# Editing a nanobody against a Roadblock/LAMTOR2 domain

The target was a Roadblock/LAMTOR2 domain-containing protein from Bacteria candidate phyla.

Target sequence: MKIDDFTKIPRVLGAGLVSEDGFIIEGQAKFEYDTEKLGAIAARVVNRIKNSLGVAKASAIIYTKDNVLFLRDSADGIAFVICQKDANVGLVKIRLDKFA

Starting nanobody, numbered sequentially along the chain: EVQLVESGGGLVEAGGSLRLSCVASGLTFSRSAVAWFRQVPGQEREFVSHIYRIDGSTYYADSVKGRFTISRDNAKNAMYLQMNELKPDDTAVYYCAAVDVTLTDDGLYTWKLFWGQGTQVTVSS

Predicted starting complex, target first:
């Protein structure tokens, strides 16, 4: 599963992979707005959860007024997906769970 | 073709300073997220510092904070790492990294990571 496969899913606005320190490794989005900062936030959230709970891996689904944000630890970094709020959350999660 | 070329590495005594440079061709640093990483043989590359593309804010690994300063010179298409108060633990190959953003014909923004060849920094005690 590649990062650029996520933007093919209806209502997905962007996806990316960041290092644990928040440096974007790769990504693709339908907008230019600050995907790098979104990725850095994703890394901070995942790392904070892992450190606070003493676990090696974490994932999250965060709902906002307009969007759904998916965050997941992976072997190559922290993956994130940002969607419109009416996206198929189940489909996105299944695809993200298969992301190496 | 994108090329990132590091320079400024060398041998220095503990407590000394070095300034690393990275010059880019084929991409524009003012429009890129830029970073320094380092690697000790047999270990994974370690984040050192980066500059965000849009607002230019900087981040540092805890191990180098207060000692290292990242900067860039957009007119020269160059990035720098000023390394002060060097310790033997700073010994590594230092890599310049940049993420370029392109807009595809489909209207998708795509981020792609590029690496330099690396420059050796050796800190003797």
């Amino acid at each position: 599963m590649k990062i650029d496969d996520f933007t093919k899913i209806p209502r997905v606005l962007g996806a990316g992979l960041v290092s644990e320190d928040g440096f974007i490794i790769e990504g693709q989005a339908k907008f230019e707005y600050d995907t790098e900062k979104l990725g850095a936030i994703a890394a901070r959230v995942v790392n904070r959860i892992k450190n606070s709970l003493g676990v090696a891996k974490a994932s999250a689904i965060i709902y906002t007024k307009d969007n759904v944000l998916f965050l997941r630890d992976s072997a190559d970094g922290i993956a994130f997906v940002i969607c419109q709020k009416d996206a198929n959350v189940g489909l996105v999660k299944i695809r993200l769970d298969k992301f190496a | 073709e994108v090329q990132l070329v590091e320079s400024g590495g060398g041998l220095v005594e503990a407590g000394g300073s070095l300034r690393l440079s990275c010059v880019a061709s084929g991409l524009t640093f003012s429009r890129s997220a830029v970073a320094w990483f380092r690697q000790v043989p047999g270990q994974e590359r370690e984040f050192v510092s980066h500059i965000y593309r849009i607002d230019g804010s900087t981040y540092y690994a805890d191990s180098v904070k207060g000692r290292f300063t990242i900067s860039r010179d957009n007119a020269k298409n160059a990035m720098y790492l000023q390394m002060n108060e060097l310790k033997p633990d700073d010994t590594a190959v230092y890599y310049c990294a940049a993420v370029d953003v392109t807009l595809t014909d489909d209207g998708l923004y795509t981020w792609k990571l590029f690496w330099g060849q690396g420059t050796q920094v050796t800190v003797s005690s």

All structures and outcomes here were computed by a prediction model, not measured in an assay.

## CDR3 and CDR2 at the target's strand and helix

Round 1 put lysine in place of the binder's Trp111, in CDR3, which lay against target Ile24, Thr35 and the strand from Glu26 to Ala29. This edit was predicted to weaken binding. Lysine kept the backbone hydrogen bond to Gly27 and added a bond to Thr35, but packed only against Ile24 and Gly27. A thin, charged chain probably could not replace a broad ring.

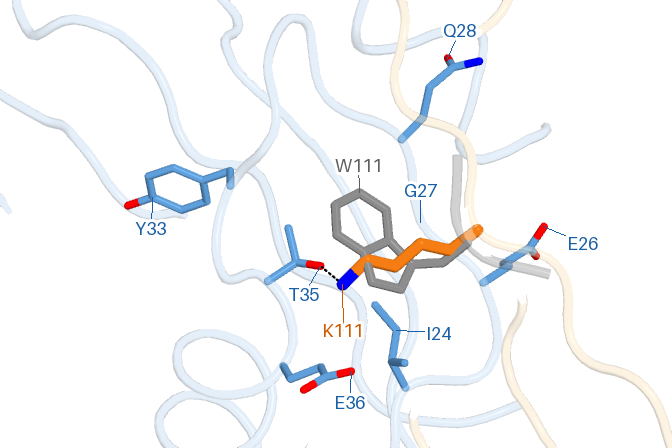
Lysine (orange) in place of Trp111 (gray), with target residues including Ile24, Gly27 and Thr35 in blue. Only one of the repeated predictions is pictured each time, with dashes for its possible hydrogen bonds; the discussion ignores those that don't recur across predictions.

Round 2 tried methionine in place of Arg53, a CDR2 residue that formed salt bridges with target Glu32 and Glu36. The prediction classed the edit as affinity-neutral, so the starting design remained the incumbent, the best so far. Both bridges vanished, while the backbone hydrogen bond to Glu36 survived and binder Ile54 gained another. The charge pairs apparently added little overall.

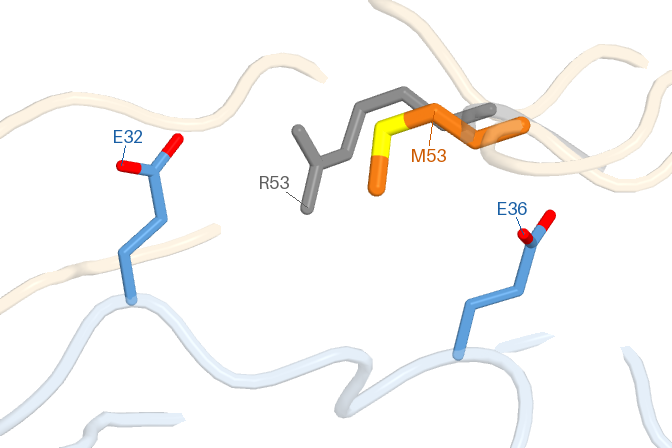
Methionine in place of Arg53, beside target Glu32 and Glu36.

Round 3 combined phenylalanine in place of Trp111 with arginine in place of Leu113, whose side chain rested on target Phe23 and Ile25. Together they pushed predicted binding upward, and both entered the incumbent. The smaller ring still covered Ile24, Gly27 and Thr35, while arginine kept leucine's contacts and gained a backbone hydrogen bond to Ile25. Closer pairing with the target's strand may have helped, though neither edit was isolated.

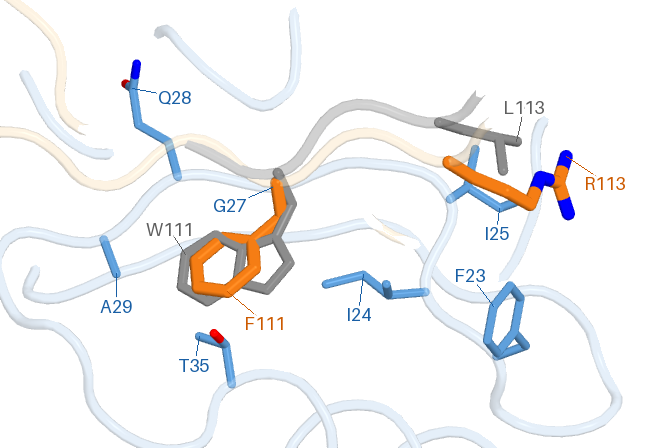
Phenylalanine in place of Trp111 and arginine in place of Leu113, near target Phe23, Ile24, Ile25, Gly27 and Thr35.

Round 4 placed valine at Ile54, which grazed target Asp34 and Glu36, and proline at CDR3's Leu108, which leaned on Gln28 and Lys30. The binder was now expected to bind far less readily, and the model could not place it with confidence. Proline restricts the backbone and might have distorted the approach to the strand, but this pair alone could not establish that.

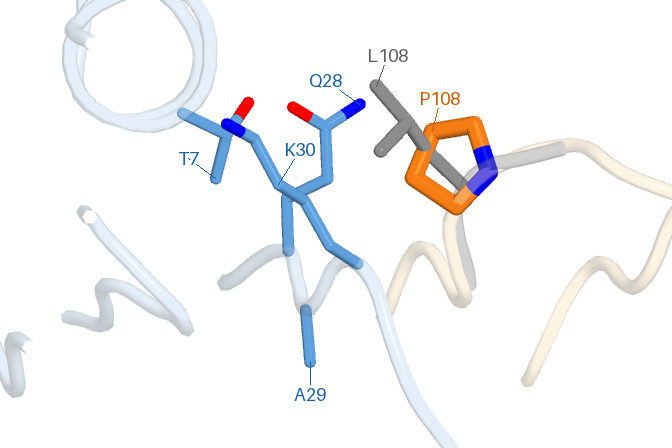
Proline in place of Leu108, near target Gln28, Ala29 and Lys30.

Round 5 tried glycine in place of Leu108, the contact for target Gln28 and Lys30, and tyrosine in place of Phe111, over Ile24, Gly27 and Thr35. Swapped into the incumbent, they impaired modelled binding. Tyrosine preserved the ring's contacts, but glycine only brushed Ala29 and Lys30, and binder Thr110 lost its hydrogen bond to Gln28. Lost leucine packing was a plausible cause, although the added hydroxyl could also have mattered.

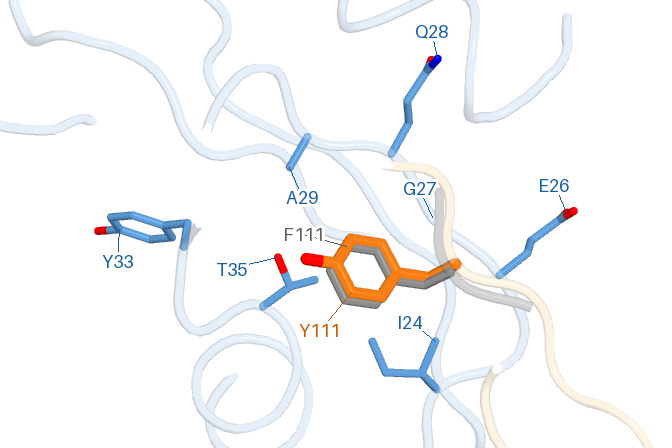
Tyrosine in place of Phe111, near target Ile24, Gly27 and Thr35.

## The rim of the interface

Round 6 paired asparagine in place of CDR1's Arg31 with valine in place of Ile54. The old residues only skimmed the target, at Glu32 and at Asp34 and Glu36, respectively. The computed verdict was neutral, and the incumbent stood. Asparagine made no lasting contact and valine just reached Glu36. Valine's apparent harmlessness here pointed to proline as the trouble in round 4.

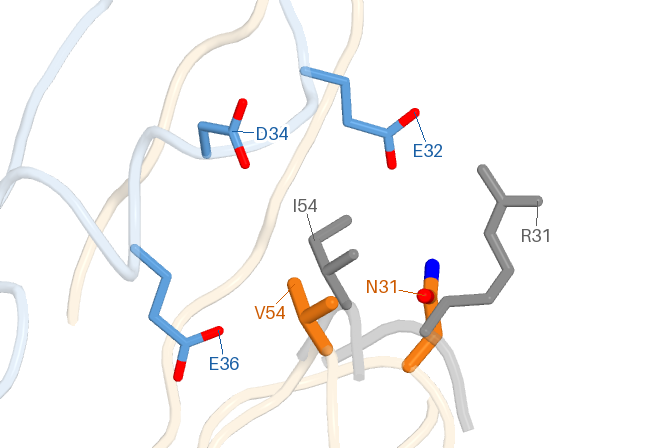
Valine in place of Ile54 and asparagine in place of Arg31, near target Glu32, Asp34 and Glu36.

Round 7 introduced lysine in place of the loosely engaged Ile54 and glutamine in place of Thr110, which hydrogen-bonded to target Gln28. Binding was predicted to stay about the same, and neither edit was kept. Lysine settled against Asp34, and glutamine bonded to both Asp4 and Gln28. Such polar contacts may gain little because they compete with water.

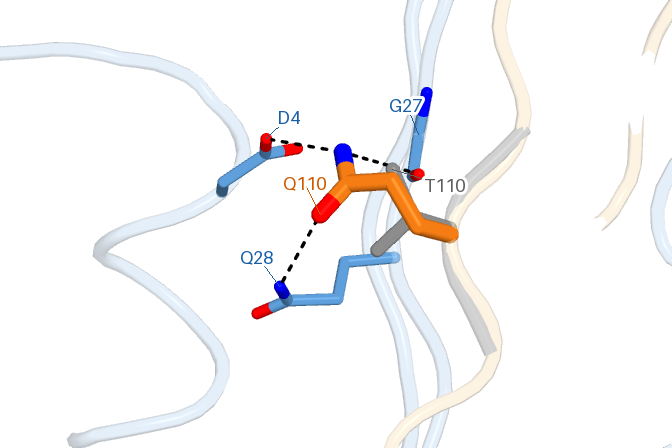
Glutamine in place of Thr110, near target Asp4 and Gln28.

## Around the target's Phe23 and Ala29

Round 8 put phenylalanine in place of the binder's Ala35, a CDR1 residue touching target Phe23. The model classed it as affinity-reducing. The new ring still met Phe23, but framework Phe47 shifted from target Asp21 to Phe23, and binder Tyr52 lost Lys37 and Ala40. The extra bulk probably crowded a pocket that was already filled.

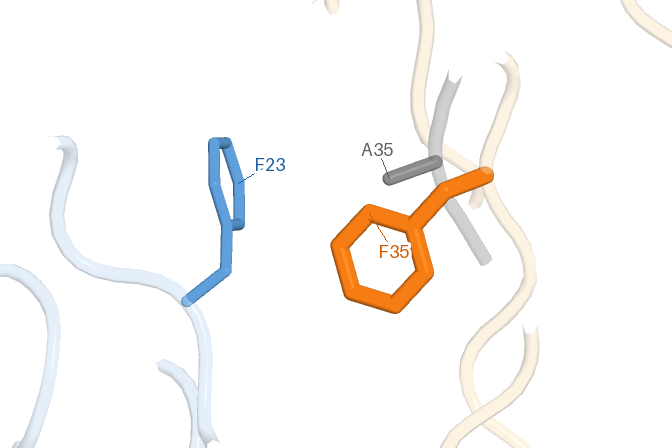
Phenylalanine in place of Ala35, beside target Phe23.

Round 9 tested lysine in place of CDR3's Tyr109, which packed against target Lys30, Phe31 and Glu32 and made a backbone hydrogen bond to Ala29. This drove predicted binding sharply downward. Only the backbone bond remained, and binder Arg53 lost its salt bridge to Glu32. The flat ring evidently supplied packing that a flexible chain could not.

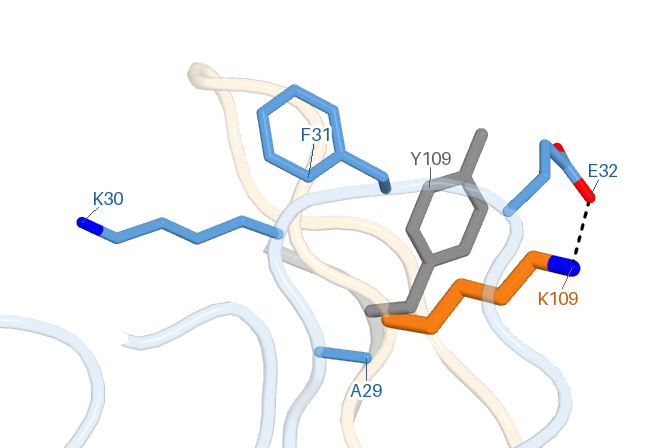
Lysine in place of Tyr109, near target Ala29, Lys30, Phe31 and Glu32.

Round 10 brought in lysine in place of both CDR2's Tyr59, lightly touching target Asp21 and Arg44, and Arg113, lying on Phe23 and Ile25. The resulting binder was expected to bind less readily. Lys59 hydrogen-bonded to the backbone of Asp21 and Lys113 kept arginine's contacts, while binder Tyr52 slipped off Lys37. These small shifts did not clearly explain the loss.

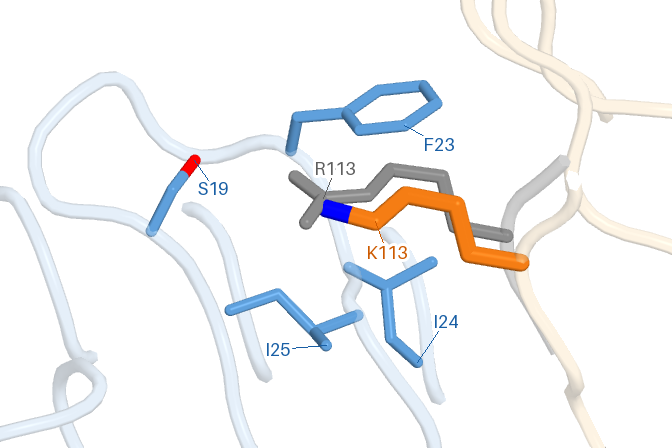
Lysine in place of Arg113, near target Phe23, Ile24 and Ile25.

Round 11 joined isoleucine in place of CDR1's Val34, at the fringe of target Phe23, with serine in place of Phe111, which covered Ile24, Gly27 and Thr35. In the incumbent, the pair impaired computed binding. Isoleucine stayed marginal, and serine retained only Gly27. The uncovered Ile24 and Thr35 were the likelier cause.

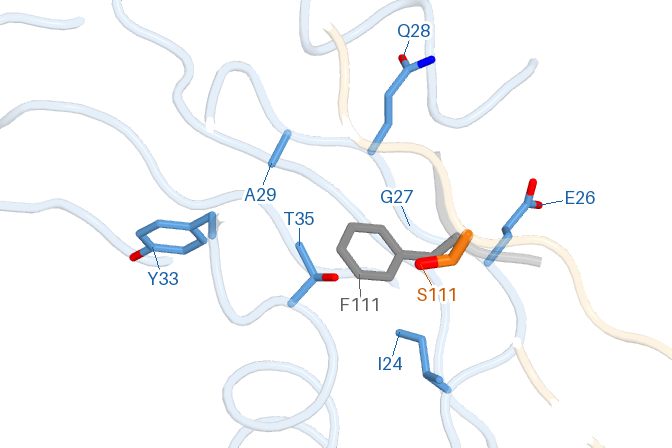
Serine in place of Phe111, near target Ile24, Gly27 and Thr35.

Round 12 tried methionine in place of both CDR3's Ala98, which grazed target Phe23, and Arg113, on Phe23 and Ile25. The predicted verdict was a loss. Met113 kept the packing and backbone bond, but Met98 found no stable partner, and binder Ala97 and Tyr52 lost Phe23 and Lys37, respectively. Bulk at 98 may have disturbed the loop's base, or arginine may have offered something the contacts did not reveal.

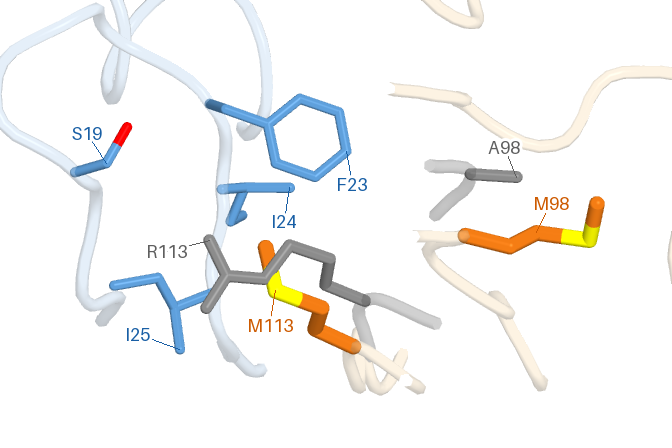
Methionine in place of Arg113 and Ala98, near target Phe23, Ile24 and Ile25.

Round 13 combined histidine in place of Tyr59, near target Asp21 and Arg44, with aspartate in place of Arg113, on Phe23 and Ile25. The pair was predicted to weaken binding greatly. Histidine hardly reached Asp21, and aspartate held Ile25 but lost Phe23. A short, negative side chain probably suited this hydrophobic patch poorly, although histidine's share was unknown.

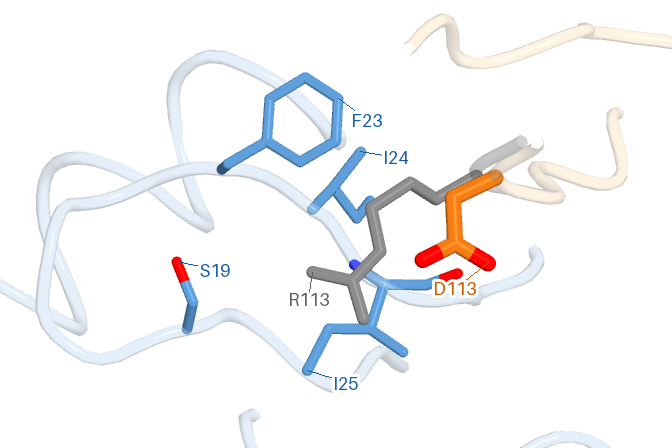
Aspartate in place of Arg113, near target Phe23 and Ile25.

Round 14 used serine in place of Ala35, against target Phe23, and arginine in place of Tyr109, against Lys30, Phe31 and Glu32. The computed classification was affinity-reducing. Arginine formed a salt bridge with Glu32 but gave up Lys30 and Phe31. Serine left Phe23, as did binder Ala97 and Val99. One charge pair seemingly could not repay the packing lost at two sites.

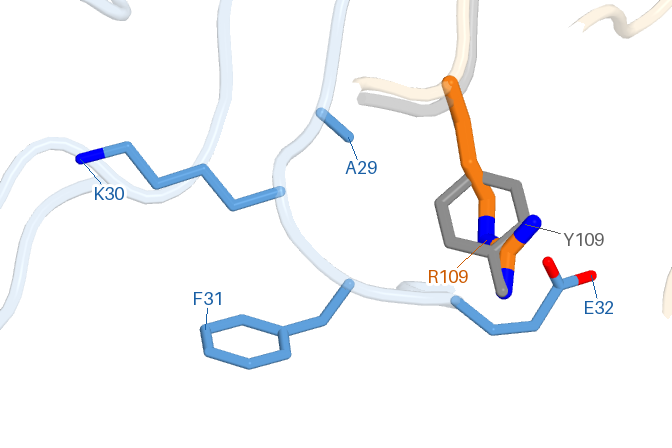
Arginine in place of Tyr109, near target Lys30, Phe31 and Glu32.

## The helical face and the neighboring strand

Round 15 put glycine in place of CDR2's Tyr52, which lay along target Glu36, Lys37 and Ala40, and leucine in place of CDR3's Gly107, just within reach of Lys30. The edits moved predicted binding downward. Gly52 only skimmed Glu36, and leucine gained no real contact. Stripping the ring from the helix was the simplest explanation, though replacing a loop glycine can also cause strain.

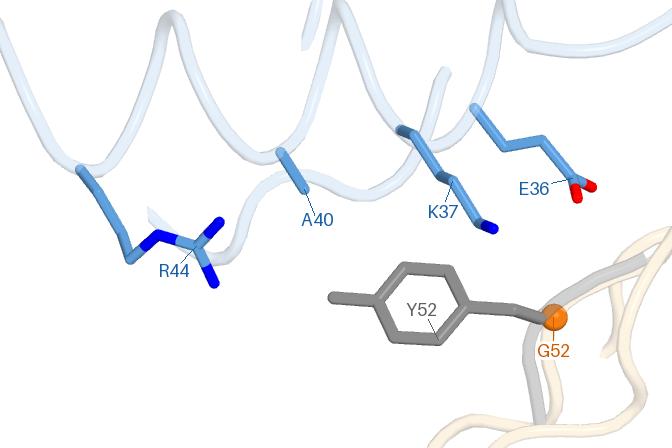
Glycine in place of Tyr52, near target Glu36, Lys37 and Ala40.

Round 16 returned to methionine in place of Arg53, which in this incumbent had a salt bridge to target Glu32 and a backbone hydrogen bond to Glu36. The binder was now expected to bind more readily, and the edit was kept. Methionine retained the backbone bond and packed against Glu36, although the bridge was lost, along with one between binder Asp55 and target Lys37. The same edit had been neutral in round 2, when arginine had two bridges to lose, so its value apparently depended on the edits at 111 and 113.

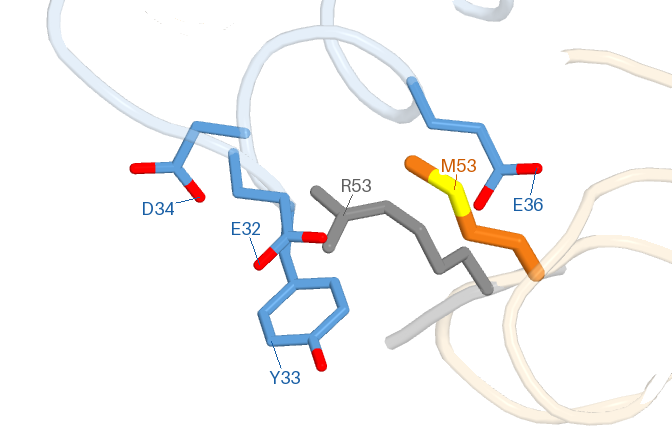
Methionine in place of Arg53, near target Glu32, Tyr33 and Glu36.

Round 17 paired lysine in place of Arg31, which had no consistent target contact, with valine in place of Phe111, now touching Ile24, Gly27, Glu32 and Thr35. Swapped into the incumbent, they severely impaired modelled binding. Lysine stayed disengaged. Valine picked up Glu26 but lost Glu32 and Thr35, and binder Arg113 lost its backbone bond to Ile25. Hydrophobicity alone was probably insufficient without the ring's reach to the helix.

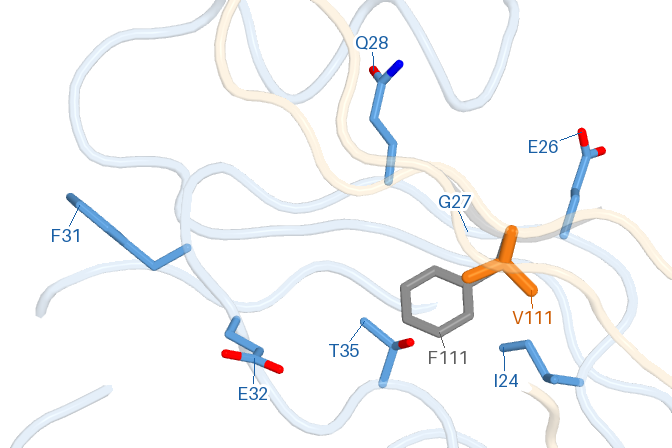
Valine in place of Phe111, near target Ile24, Gly27, Glu32 and Thr35.

Round 18 tried phenylalanine in place of Ile54, by now packed against target Tyr33 and Lys37, and arginine in place of CDR3's Lys112, which brushed Ile25 and Glu26. The predicted verdict was a gain, and both joined the incumbent. Phenylalanine added packing on Glu36, arginine formed a salt bridge with Asp4, and binder Met53 reached Glu32. Wider helix coverage, the new charge pair or both could have been responsible.

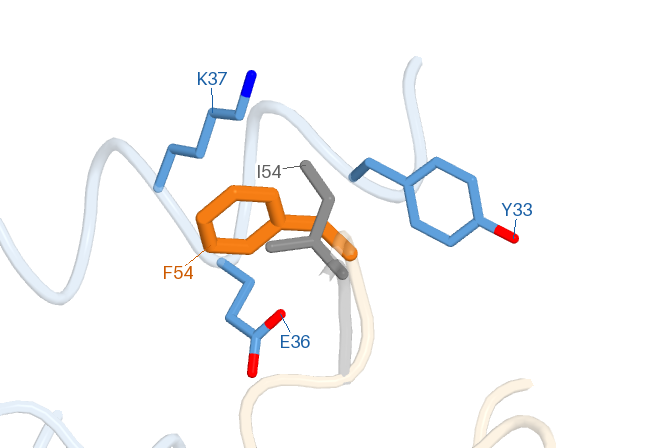
Phenylalanine in place of Ile54, near target Tyr33, Glu36 and Lys37.

Round 19 introduced arginine in place of Tyr52, resting on target Glu36, and lysine in place of Phe111, spanning Ile24, Gly27, Glu32 and Thr35. Binding was predicted to weaken greatly. Arginine only grazed Glu36 and Ala40, lysine was left with hydrogen bonds to Gly27 and Thr35, and binder Met53 and Val101 lost packing on the helix. As in round 1, polar bonds seemed a poor exchange for aromatic surface.

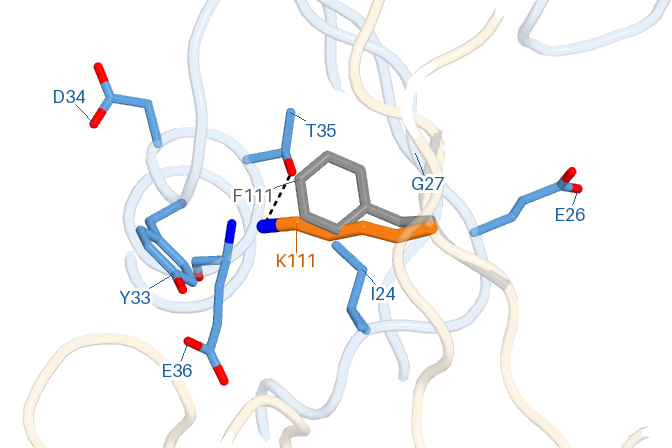
Lysine in place of Phe111, near target Ile24, Gly27 and Thr35.

## What this target wants from a binder

The best design came from round 18 and carried Met53, Phe54, Phe111, Arg112 and Arg113. It was predicted to bind far better than the start, with a confidently modelled interface.

Final sequence: EVQLVESGGGLVEAGGSLRLSCVASGLTFSRSAVAWFRQVPGQEREFVSHIYMFDGSTYYADSVKGRFTISRDNAKNAMYLQMNELKPDDTAVYYCAAVDVTLTDDGLYTFRRFWGQGTQVTVSS

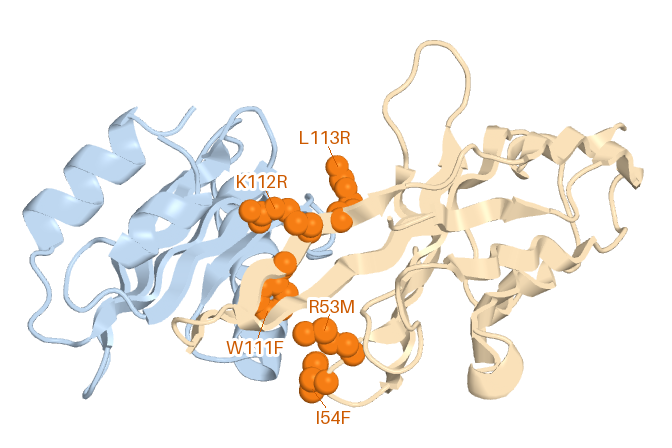
The whole final complex, with the target pale blue, the binder pale orange and the side chains that differ from the start as orange spheres.

The predictions favored a CDR3 running along the target's strand, with backbone hydrogen bonds from binder 109, 111 and 113 to Ala29, Gly27 and Ile25. Those bonds often survived in poorer designs, so side chains mattered too: leucine at 108, tyrosine at 109 and phenylalanine at 111. Arginine was preferred at 113 and could reach target Asp4 from 112, though neither was tested alone.

Target Phe23 was best served by a snug pocket that included binder Phe37, His50, Val99 and a small alanine at 35. On the helix, the predictions favored broad, uncharged packing from Tyr52, Met53 and Phe54, despite the acidic residues there.

They argued against extra bulk at 35, proline or glycine at 108, aspartate at 113, and small or charged replacements for the rings at 52, 109 and 111, with the caveat that many of these came in paired edits.